Researcher: The target is a DUF402 domain-containing protein from Bacillota.

Target sequence: MNVDYIDFKTVSLTSKLDTSIGAELQLTQTGKVSVKLPEEWSGFAFLYLNIVIHDPEDKYFVFDITTETVIKLPDDVKEFSEEAMNAGMEIAQDKTFEAIRGISVAMGINELDLSGK

Starting antibody Fv: VH: EVQLVESGGGLVQPGGSLRLSCAASGFSFTYFIMNWVRQAPGKGLEWVGEISNLFKFVTTHYAESVKGRFTISRDDSKNSLYLQMNSLKTEDTAVYYCARDINVVVDSKNDPLNEMPWGQGTTVTVSS VL: DIVMTQTPLSLSVTPGQPASISCKSSQSLDEFHLFIYLNWVLQKPGQSPQRLIYEASNRASGVPDRFSGSGSGTDFTLKISRVEAEDVGVYYCMQNLRPLTFGQGTKLEIK

Backbone model:
């Protein structure tokens, strides 16, 4: 199913970095997916990804981001489906990883590597 | 029709191993968080672990009580979830459920994606 | 981990009377701007769990309107306006903001 990408926003960001870390820090990650649809069907869907990257004790590093990706389904589609969700999630993941990469650079931690975990 | 069916339970001695399976039908669990939850006899529900594919690779998380002993895996080609249980203890005796997790807020009509299906469970008994 | 605390742990109710169950979480469950990650789950005798309420107040498909949920932040309530015999079982609050955690359960019995 082809879906149109409409918009992307970082809707929540919380971070902590203790600059006393001098060596490589072992990080863990958790994620959460949520979808919001308008009360009346309009063809729009709002996909929310929450990603938390942190050291196990939250002592040195916490990065908690939530993003919103808006997609539009084809006009002849009358309901949200698993196929639509999968297509939207492809877009939402790519946009979210690009946002994390950009924010990491702004924080001076451009070595945040999600692909290695 | 979304269904989850657990299997592979049985009687095993302390220190033994067992592999549980969860077969999903009616949906592909690619972007769902899938969970193992257990219930000891006469006790409440206890989360065991989760598996997710949100980071372009599989991630897993486990309850402290099972960490290092249990491993969750998935086979997307079979639409199946697995729980490998090693070094079993008597306190691991429980009914084991698999459950799908997503939070979709839609109009109340016909939204199968917002269902949180649970399987019927498979019983693991660890005793000598 | 997010700790979920239920009260009461046991409830004996005359048919037709109301029932109320409280759940408190160790941290806020509405941290994402559009979602409240609080669910109510019922396990009837001999059955698998089933979700009754999602997003603190939304009834799952097929759940009678005598069930209602309310609350936000860390304090949540499940109410049954008129208890019926089919309502017996154990009620759990469950959060899905983080890896799932459950309250201790509230056993509902008919007296």
């Amino acid at each position: 199913m082809n879906v149109d990408y409409i918009d992307f926003k970082t809707v929540s960001l919380t971070s902590k970095l203790d600059t006393s870390i001098g060596a490589e820090l072992q990080l863990t990650q958790t994620g959460k997916v949520s979808v919001k649809l308008p009360e009346e069907w309009s063809g729009f869907a709002f996909l929310y990804l929450n990603i938390v990257i942190h050291d196990p004790e939250d002592k040195y590093f916490v990065f908690d981001i939530t993003t919103e990706t808006v997609i539009k389904l084809p006009d002849d589609v009358k309901e949200f489906s698993e196929e639509a969700m999968n297509a939207g999630m492809e877009i939402a993941q790519d946009k979210t990883f690009e946002a994390i990469r950009g924010i990491s650079v702004a924080m001076g931690i451009n070595e945040l590597d999600l692909s290695g975990k | 029709e979304v269904q989850l069916v657990e299997s592979g339970g049985g009687l095993v001695q302390p220190g033994g191993s067992l592999r549980l399976s969860c077969a999903a039908s009616g949906f592909s669990f690619t972007y769902f968080i899938m969970n193992w939850v257990r219930q000891a006899p006469g006790k409440g529900l206890e989360w065991v672990g989760e598996i997710s594919n949100l980071f372009k690779f599989v991630t897993t998380h486990y309850a402290e009580s099972v960490k290092g002993r249990f491993t969750i895996s998935r086979d997307d080609s079979k639409n199946s979830l697995y729980l490998q249980m090693n070094s079993l203890k008597t306190e691991d005796t429980a009914v084991y459920y698999c459950a799908r997790d997503i939070n979709v807020v839609v109009d109340s009509k016909n939204d199968p994606l917002n269902e949180m299906p649970w399987g019927q469970g498979t019983t693991v008994t660890v005793s000598s | 981990d997010i700790v979920m605390t239920q009260t009461p742990l046991s409830l004996s109710v005359t048919p037709g009377q109301p029932a109320s169950i409280s759940c408190k979480s160790s941290q806020s469950l509405d941290e994402f701007h559009l979602f409240i990650y609080l669910n109510w789950v019922l396990q009837k005798p001999g059955q698998s769990p089933q979700r009754l309420i999602y997003e603190a107040s939304n009834r799952a498909s097929g759940v009678p309107d005598r069930f209602s949920g309310s609350g936000s932040g860390t304090d949540f309530t499940l109410k049954i306006s008129r208890v019926e015999a089919e309502d017996v079982g154990v009620y759990y609050c469950m959060q899905n903001l983080r890896p799932l955690t459950f309250g201790q359960g509230t056993k509902l019995e008919i007296k």

Modeller: All structures and binding effects here are computed, not measured.

Researcher: With each chain numbered sequentially, what do VH p.Ser28Thr, VH p.Asp107Ser and VL p.His33Asp do?

Modeller: VH Ser28 has a backbone hydrogen bond to target Glu82, VH Asp107 grazes target Glu39, and VL His33 has no stable partner. Computed binding goes up, making this the working design. VH Thr28 adds a hydrogen bond to Glu82, VH Ser107 rests against Glu39, and VL Asp33 brushes target Lys36. Removing an acid beside Glu39 may ease repulsion, though no mutation is isolated.

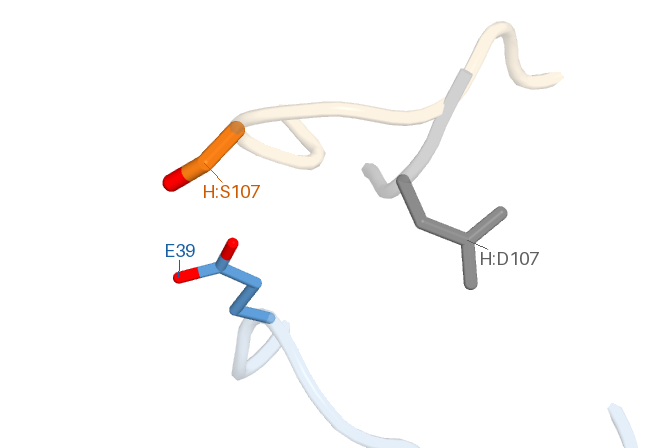
VH p.Asp107Ser beside Glu39, with the old side chain gray, the new orange and target residues blue. Throughout, dashed lines are the polar contacts of just the one model drawn; only those that persist from model to model count as bonds in the text.

Researcher: What about VH p.Ser108Lys?

Modeller: The serine skims target Glu39. Computed binding is essentially unchanged, so serine stays. Lysine finds no lasting partner, despite the nearby acid.

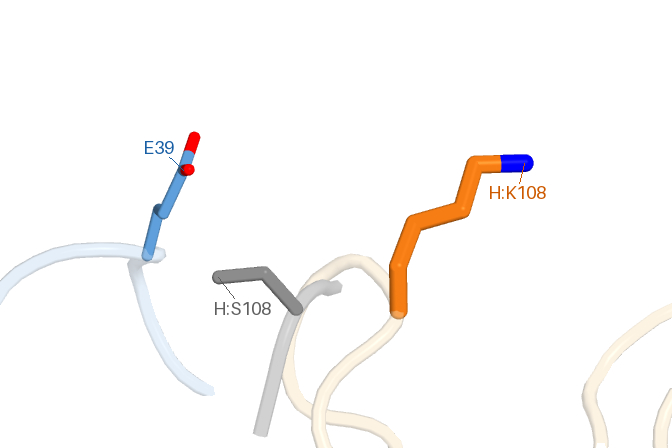
VH p.Ser108Lys near target Glu39.

Researcher: And VH p.Tyr31Leu, p.Phe32Tyr, p.Val104Leu and p.Val106Lys together?

Modeller: VH Tyr31 lies against target Asn86, Met89 and Gln93 and hydrogen-bonds to Glu90. The others touch target Met85, Val35 and Leu37, respectively. This set is expected to enhance affinity and is kept. VH Leu31 contacts target Glu82 and Asn86, and VH Tyr32 hydrogen-bonds to Glu82. VH Leu104 and Lys106 pair backbone to backbone with target Val35, the lysine also with Leu37. Either the added hydroxyl or the strand pairing could contribute.

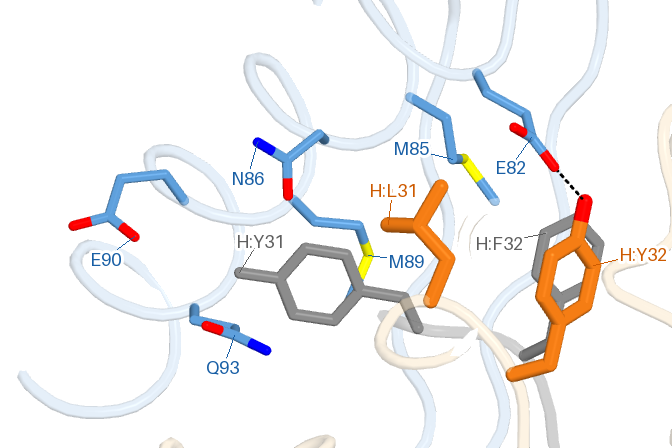
VH p.Tyr31Leu and p.Phe32Tyr with target Glu82, Met85, Asn86 and Met89.

Researcher: How do VH p.Phe27Asn and p.Lys106Phe fare?

Modeller: VH Phe27 grazes target Glu82, and VH Lys106 makes those backbone bonds. Computed binding goes down, and the mutant is dropped. VH Asn27 still grazes Glu82, but VH Phe106 trades its backbone bonds for contact with target Lys36 and Glu39, and VH Tyr32 loses Glu82. Either loss might be responsible.

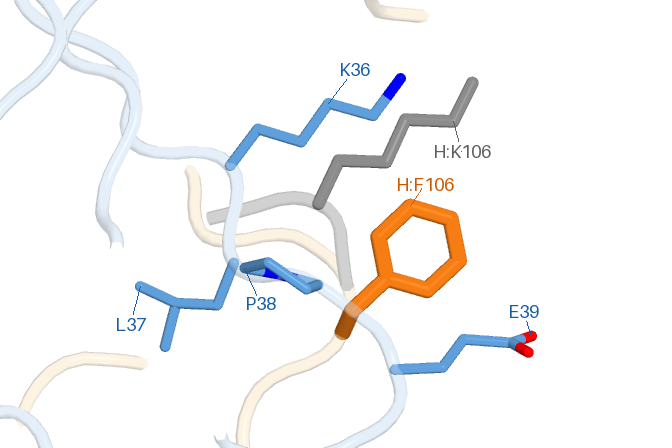
VH p.Lys106Phe with target Lys36 through Glu39.

Researcher: What does VH p.Asn103Ile do alone?

Modeller: The asparagine sits against target Val33 and Met85. Computed binding goes up, and isoleucine joins the working design. It touches the same hydrophobic pair, which probably suits a nonpolar side chain better than an amide.

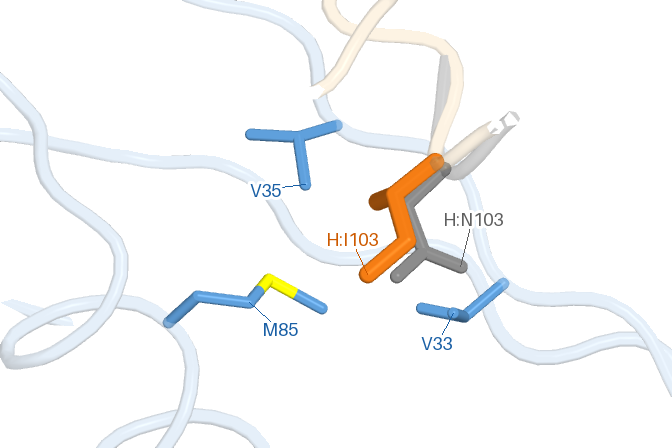
VH p.Asn103Ile with target Val33, Val35 and Met85.

Researcher: And VH p.Lys109Ala with VL p.Phe35Thr?

Modeller: The lysine has no regular contact, while the phenylalanine covers target Ser34, Val35 and Tyr48. The pair is expected to reduce affinity and is discarded. Threonine only brushes Ser34, VL Leu34 loses Tyr48, and alanine stays unengaged. Lost aromatic packing is the likelier cause.

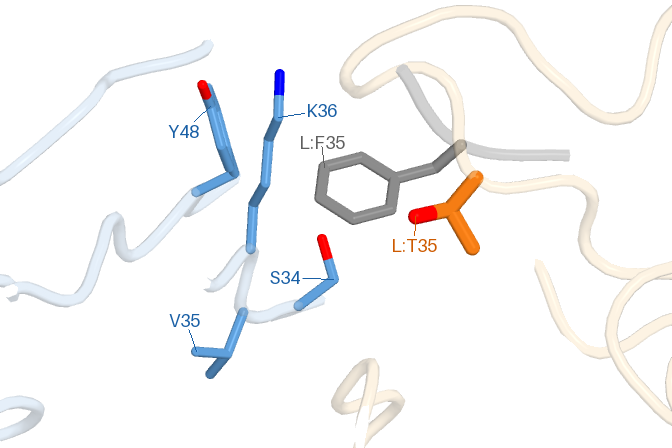
VL p.Phe35Thr with target Ser34, Val35, Lys36 and Tyr48.

Researcher: What about VH p.Leu54Lys, p.Phe55Leu and p.Ile103His?

Modeller: VH Leu54 contacts target Gly31, Lys32, Leu49, Met89 and Gln93. VH Phe55 reaches a target patch including Ile51, Phe97 and Leu114, and VH Ile103 meets Val33 and Met85. Computed binding goes down sharply, so none is kept. Lysine merely grazes Met89 and Gln93, leucine shifts to Gly31 and Gln93, and histidine moves to target Ser34 and Val35. Giving up so much hydrophobic contact probably explains the drop.

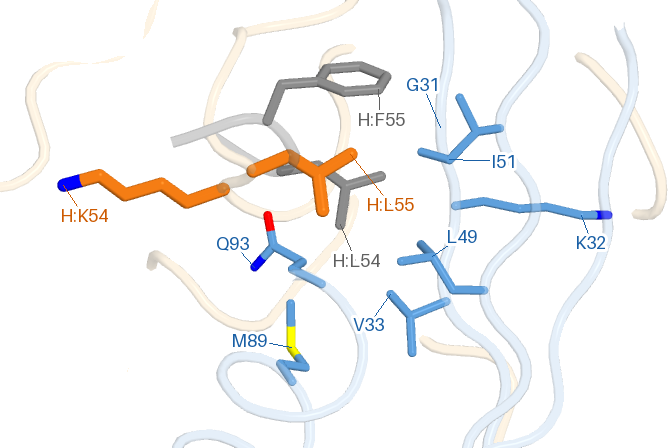
VH p.Leu54Lys and p.Phe55Leu with target Gly31, Leu49, Ile51, Met89 and Gln93.

Researcher: And VH p.Ile102Thr with VL p.Glu31Leu?

Modeller: The isoleucine has no persistent partner, and the glutamate hydrogen-bonds to target Thr66. Together they are expected to enhance affinity, and both carry forward. Threonine remains unengaged, leucine meets target Asn50, and VL Phe32 and Leu34 gain target Tyr48 and Lys36, respectively. The VL loop may sit better, though an indirect VH effect is possible.

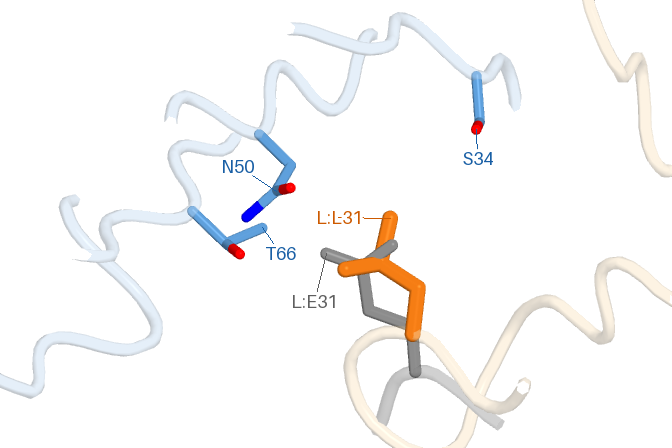
VL p.Glu31Leu with target Ser34, Asn50 and Thr66.

Researcher: What happens with VH p.Lys56Phe, p.Lys106Val and p.Asp111Tyr?

Modeller: VH Lys56 forms a salt bridge with target Asp94 and touches Gln93 and Phe97. VH Lys106 pairs with the target backbone, and VH Asp111 skims target Leu37 and Phe80. Computed binding holds about level, so the working design stands. Phenylalanine takes over target Gly31, Leu49 and Met89 from VH Leu54, valine preserves the pairing, and tyrosine leans on Leu37 and Phe80. Gains and losses may cancel.

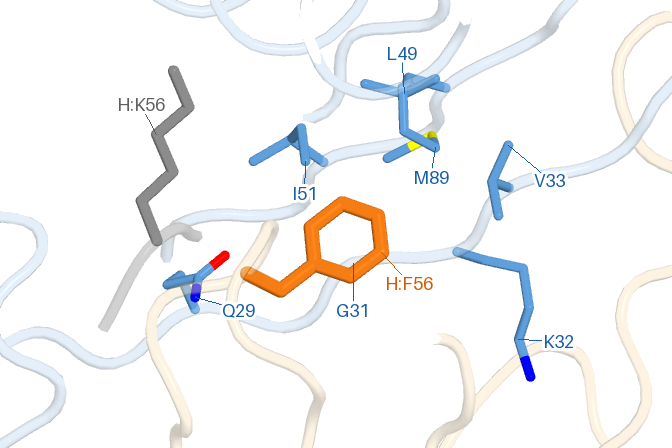
VH p.Lys56Phe with target Gln29, Gly31, Leu49, Ile51 and Met89.

Researcher: And VH p.Leu31Phe and p.Tyr32Leu with VL p.Phe35Ile?

Modeller: VH Leu31 touches target Glu82, Met85 and Asn86, VH Tyr32 bonds to Glu82, and VL Phe35 covers target Ser34, Val35 and Tyr48. These mutations are expected to reduce affinity greatly and are dropped. VH Phe31 shifts along the helix toward target Gln93, VH Leu32 loses contact, and VL Ile35 retains only Tyr48. Weakening both sites at once may account for it.

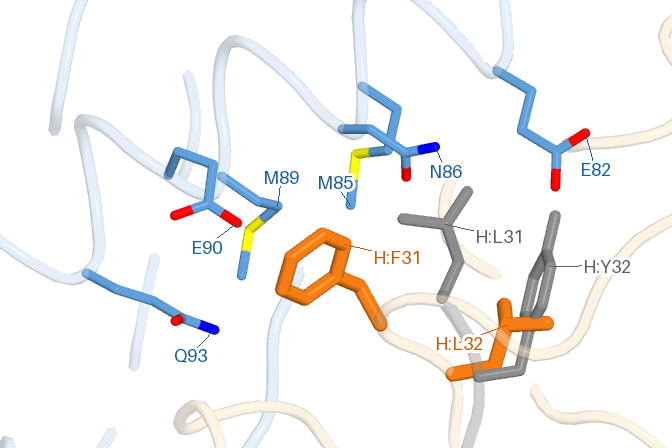
VH p.Leu31Phe and p.Tyr32Leu with target Glu82, Asn86, Met89 and Gln93.

Researcher: How about VH p.Phe27Arg, p.Phe57Thr and p.Ile103Lys?

Modeller: VH Phe27 grazes target Glu82, VH Phe57 touches target Leu114, and VH Ile103 meets target Val33 and Met85. Computed binding goes down, leaving the working design as it is. Arginine finds no partner, and threonine meets target Gly116. Lysine leaves Val33 and bonds to target Glu82 and Asn86, while VH Thr28 loses Glu82. The new salt bridge apparently cannot offset the combined losses.

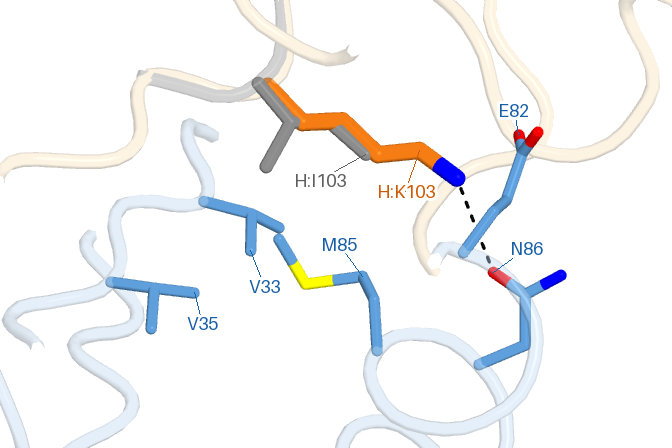
VH p.Ile103Lys with target Val33, Glu82, Met85 and Asn86.

Researcher: And VH p.Val105Ile?

Modeller: Valine rests on target Val35 and Leu37. Computed binding hardly moves, so it stays. Isoleucine also reaches target Phe80, which seems to add little.

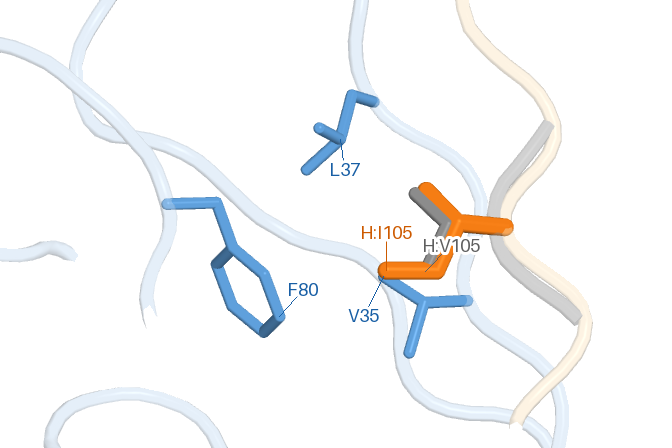
VH p.Val105Ile with target Val35, Leu37 and Phe80.

Researcher: What do VL p.Phe32Val and p.Asn96Asp do?

Modeller: The phenylalanine touches target Val11 and Tyr48, and the asparagine's backbone bonds to target Lys32. Predicted affinity is about the same, and neither is adopted. Valine moves to target Thr66, while aspartate adds a salt bridge to Lys32, perhaps balancing the lost packing.

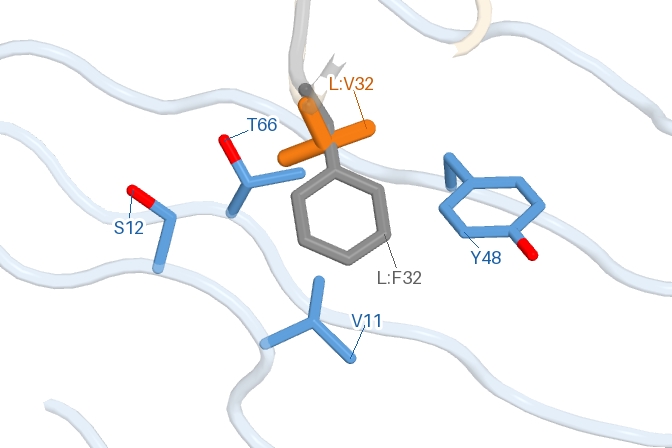
VL p.Phe32Val with target Val11, Ser12, Tyr48 and Thr66.

Researcher: And VH p.Lys106Ala?

Modeller: The lysine's backbone pairs with target Val35 and Leu37. Computed binding is roughly steady, and lysine remains. Alanine keeps only the Val35 pairing, suggesting that the long, charged side chain matters little.

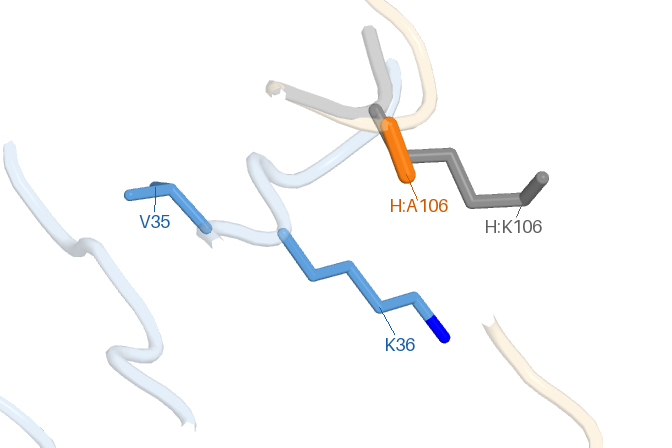
VH p.Lys106Ala with target Val35 and Lys36.

Researcher: Which design is best overall?

Modeller: The working design, whose computed binding is far above the start. It carries VH p.Ser28Thr, p.Tyr31Leu, p.Phe32Tyr, p.Ile102Thr, p.Asn103Ile, p.Val104Leu, p.Val106Lys and p.Asp107Ser, plus VL p.Glu31Leu and p.His33Asp.

Its sequence: VH: EVQLVESGGGLVQPGGSLRLSCAASGFTFTLYIMNWVRQAPGKGLEWVGEISNLFKFVTTHYAESVKGRFTISRDDSKNSLYLQMNSLKTEDTAVYYCARDTILVKSSKNDPLNEMPWGQGTTVTVSS VL: DIVMTQTPLSLSVTPGQPASISCKSSQSLDLFDLFIYLNWVLQKPGQSPQRLIYEASNRASGVPDRFSGSGSGTDFTLKISRVEAEDVGVYYCMQNLRPLTFGQGTKLEIK

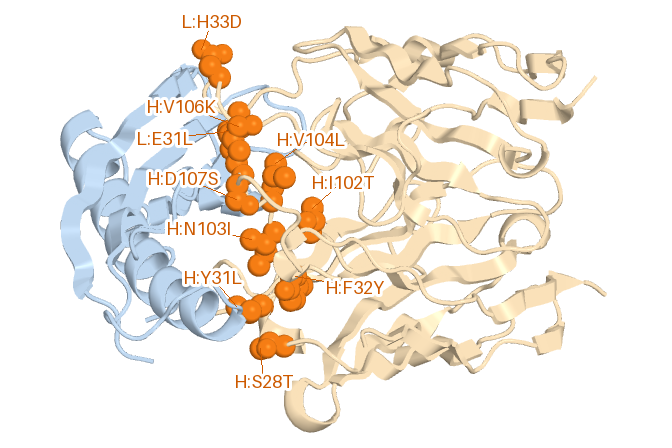
The final complex, with the target pale blue, the binder pale orange and mutated side chains as orange spheres.

Researcher: What does this target want from a binder?

Modeller: The predictions favor hydroxyl-bearing residues at VH 28 and 32 for target Glu82, and backbone pairing from VH 104 and 106 to target Val35. They favor hydrophobic side chains at VH 54 and 55 against target Leu49, Ile51 and Phe97, and an aromatic ring at VL 35 beside target Tyr48. The clearest preference, isolated by a single mutation, is isoleucine at VH 103 against target Val33 and Met85.

Combined mutants argue, less directly, against polar or charged residues at VH 54 or 103, replacing the rings at VH 27, 32, 55 or VL 35, and phenylalanine at VH 106. An extra contact or salt bridge does not necessarily raise computed binding, especially when existing contacts are lost.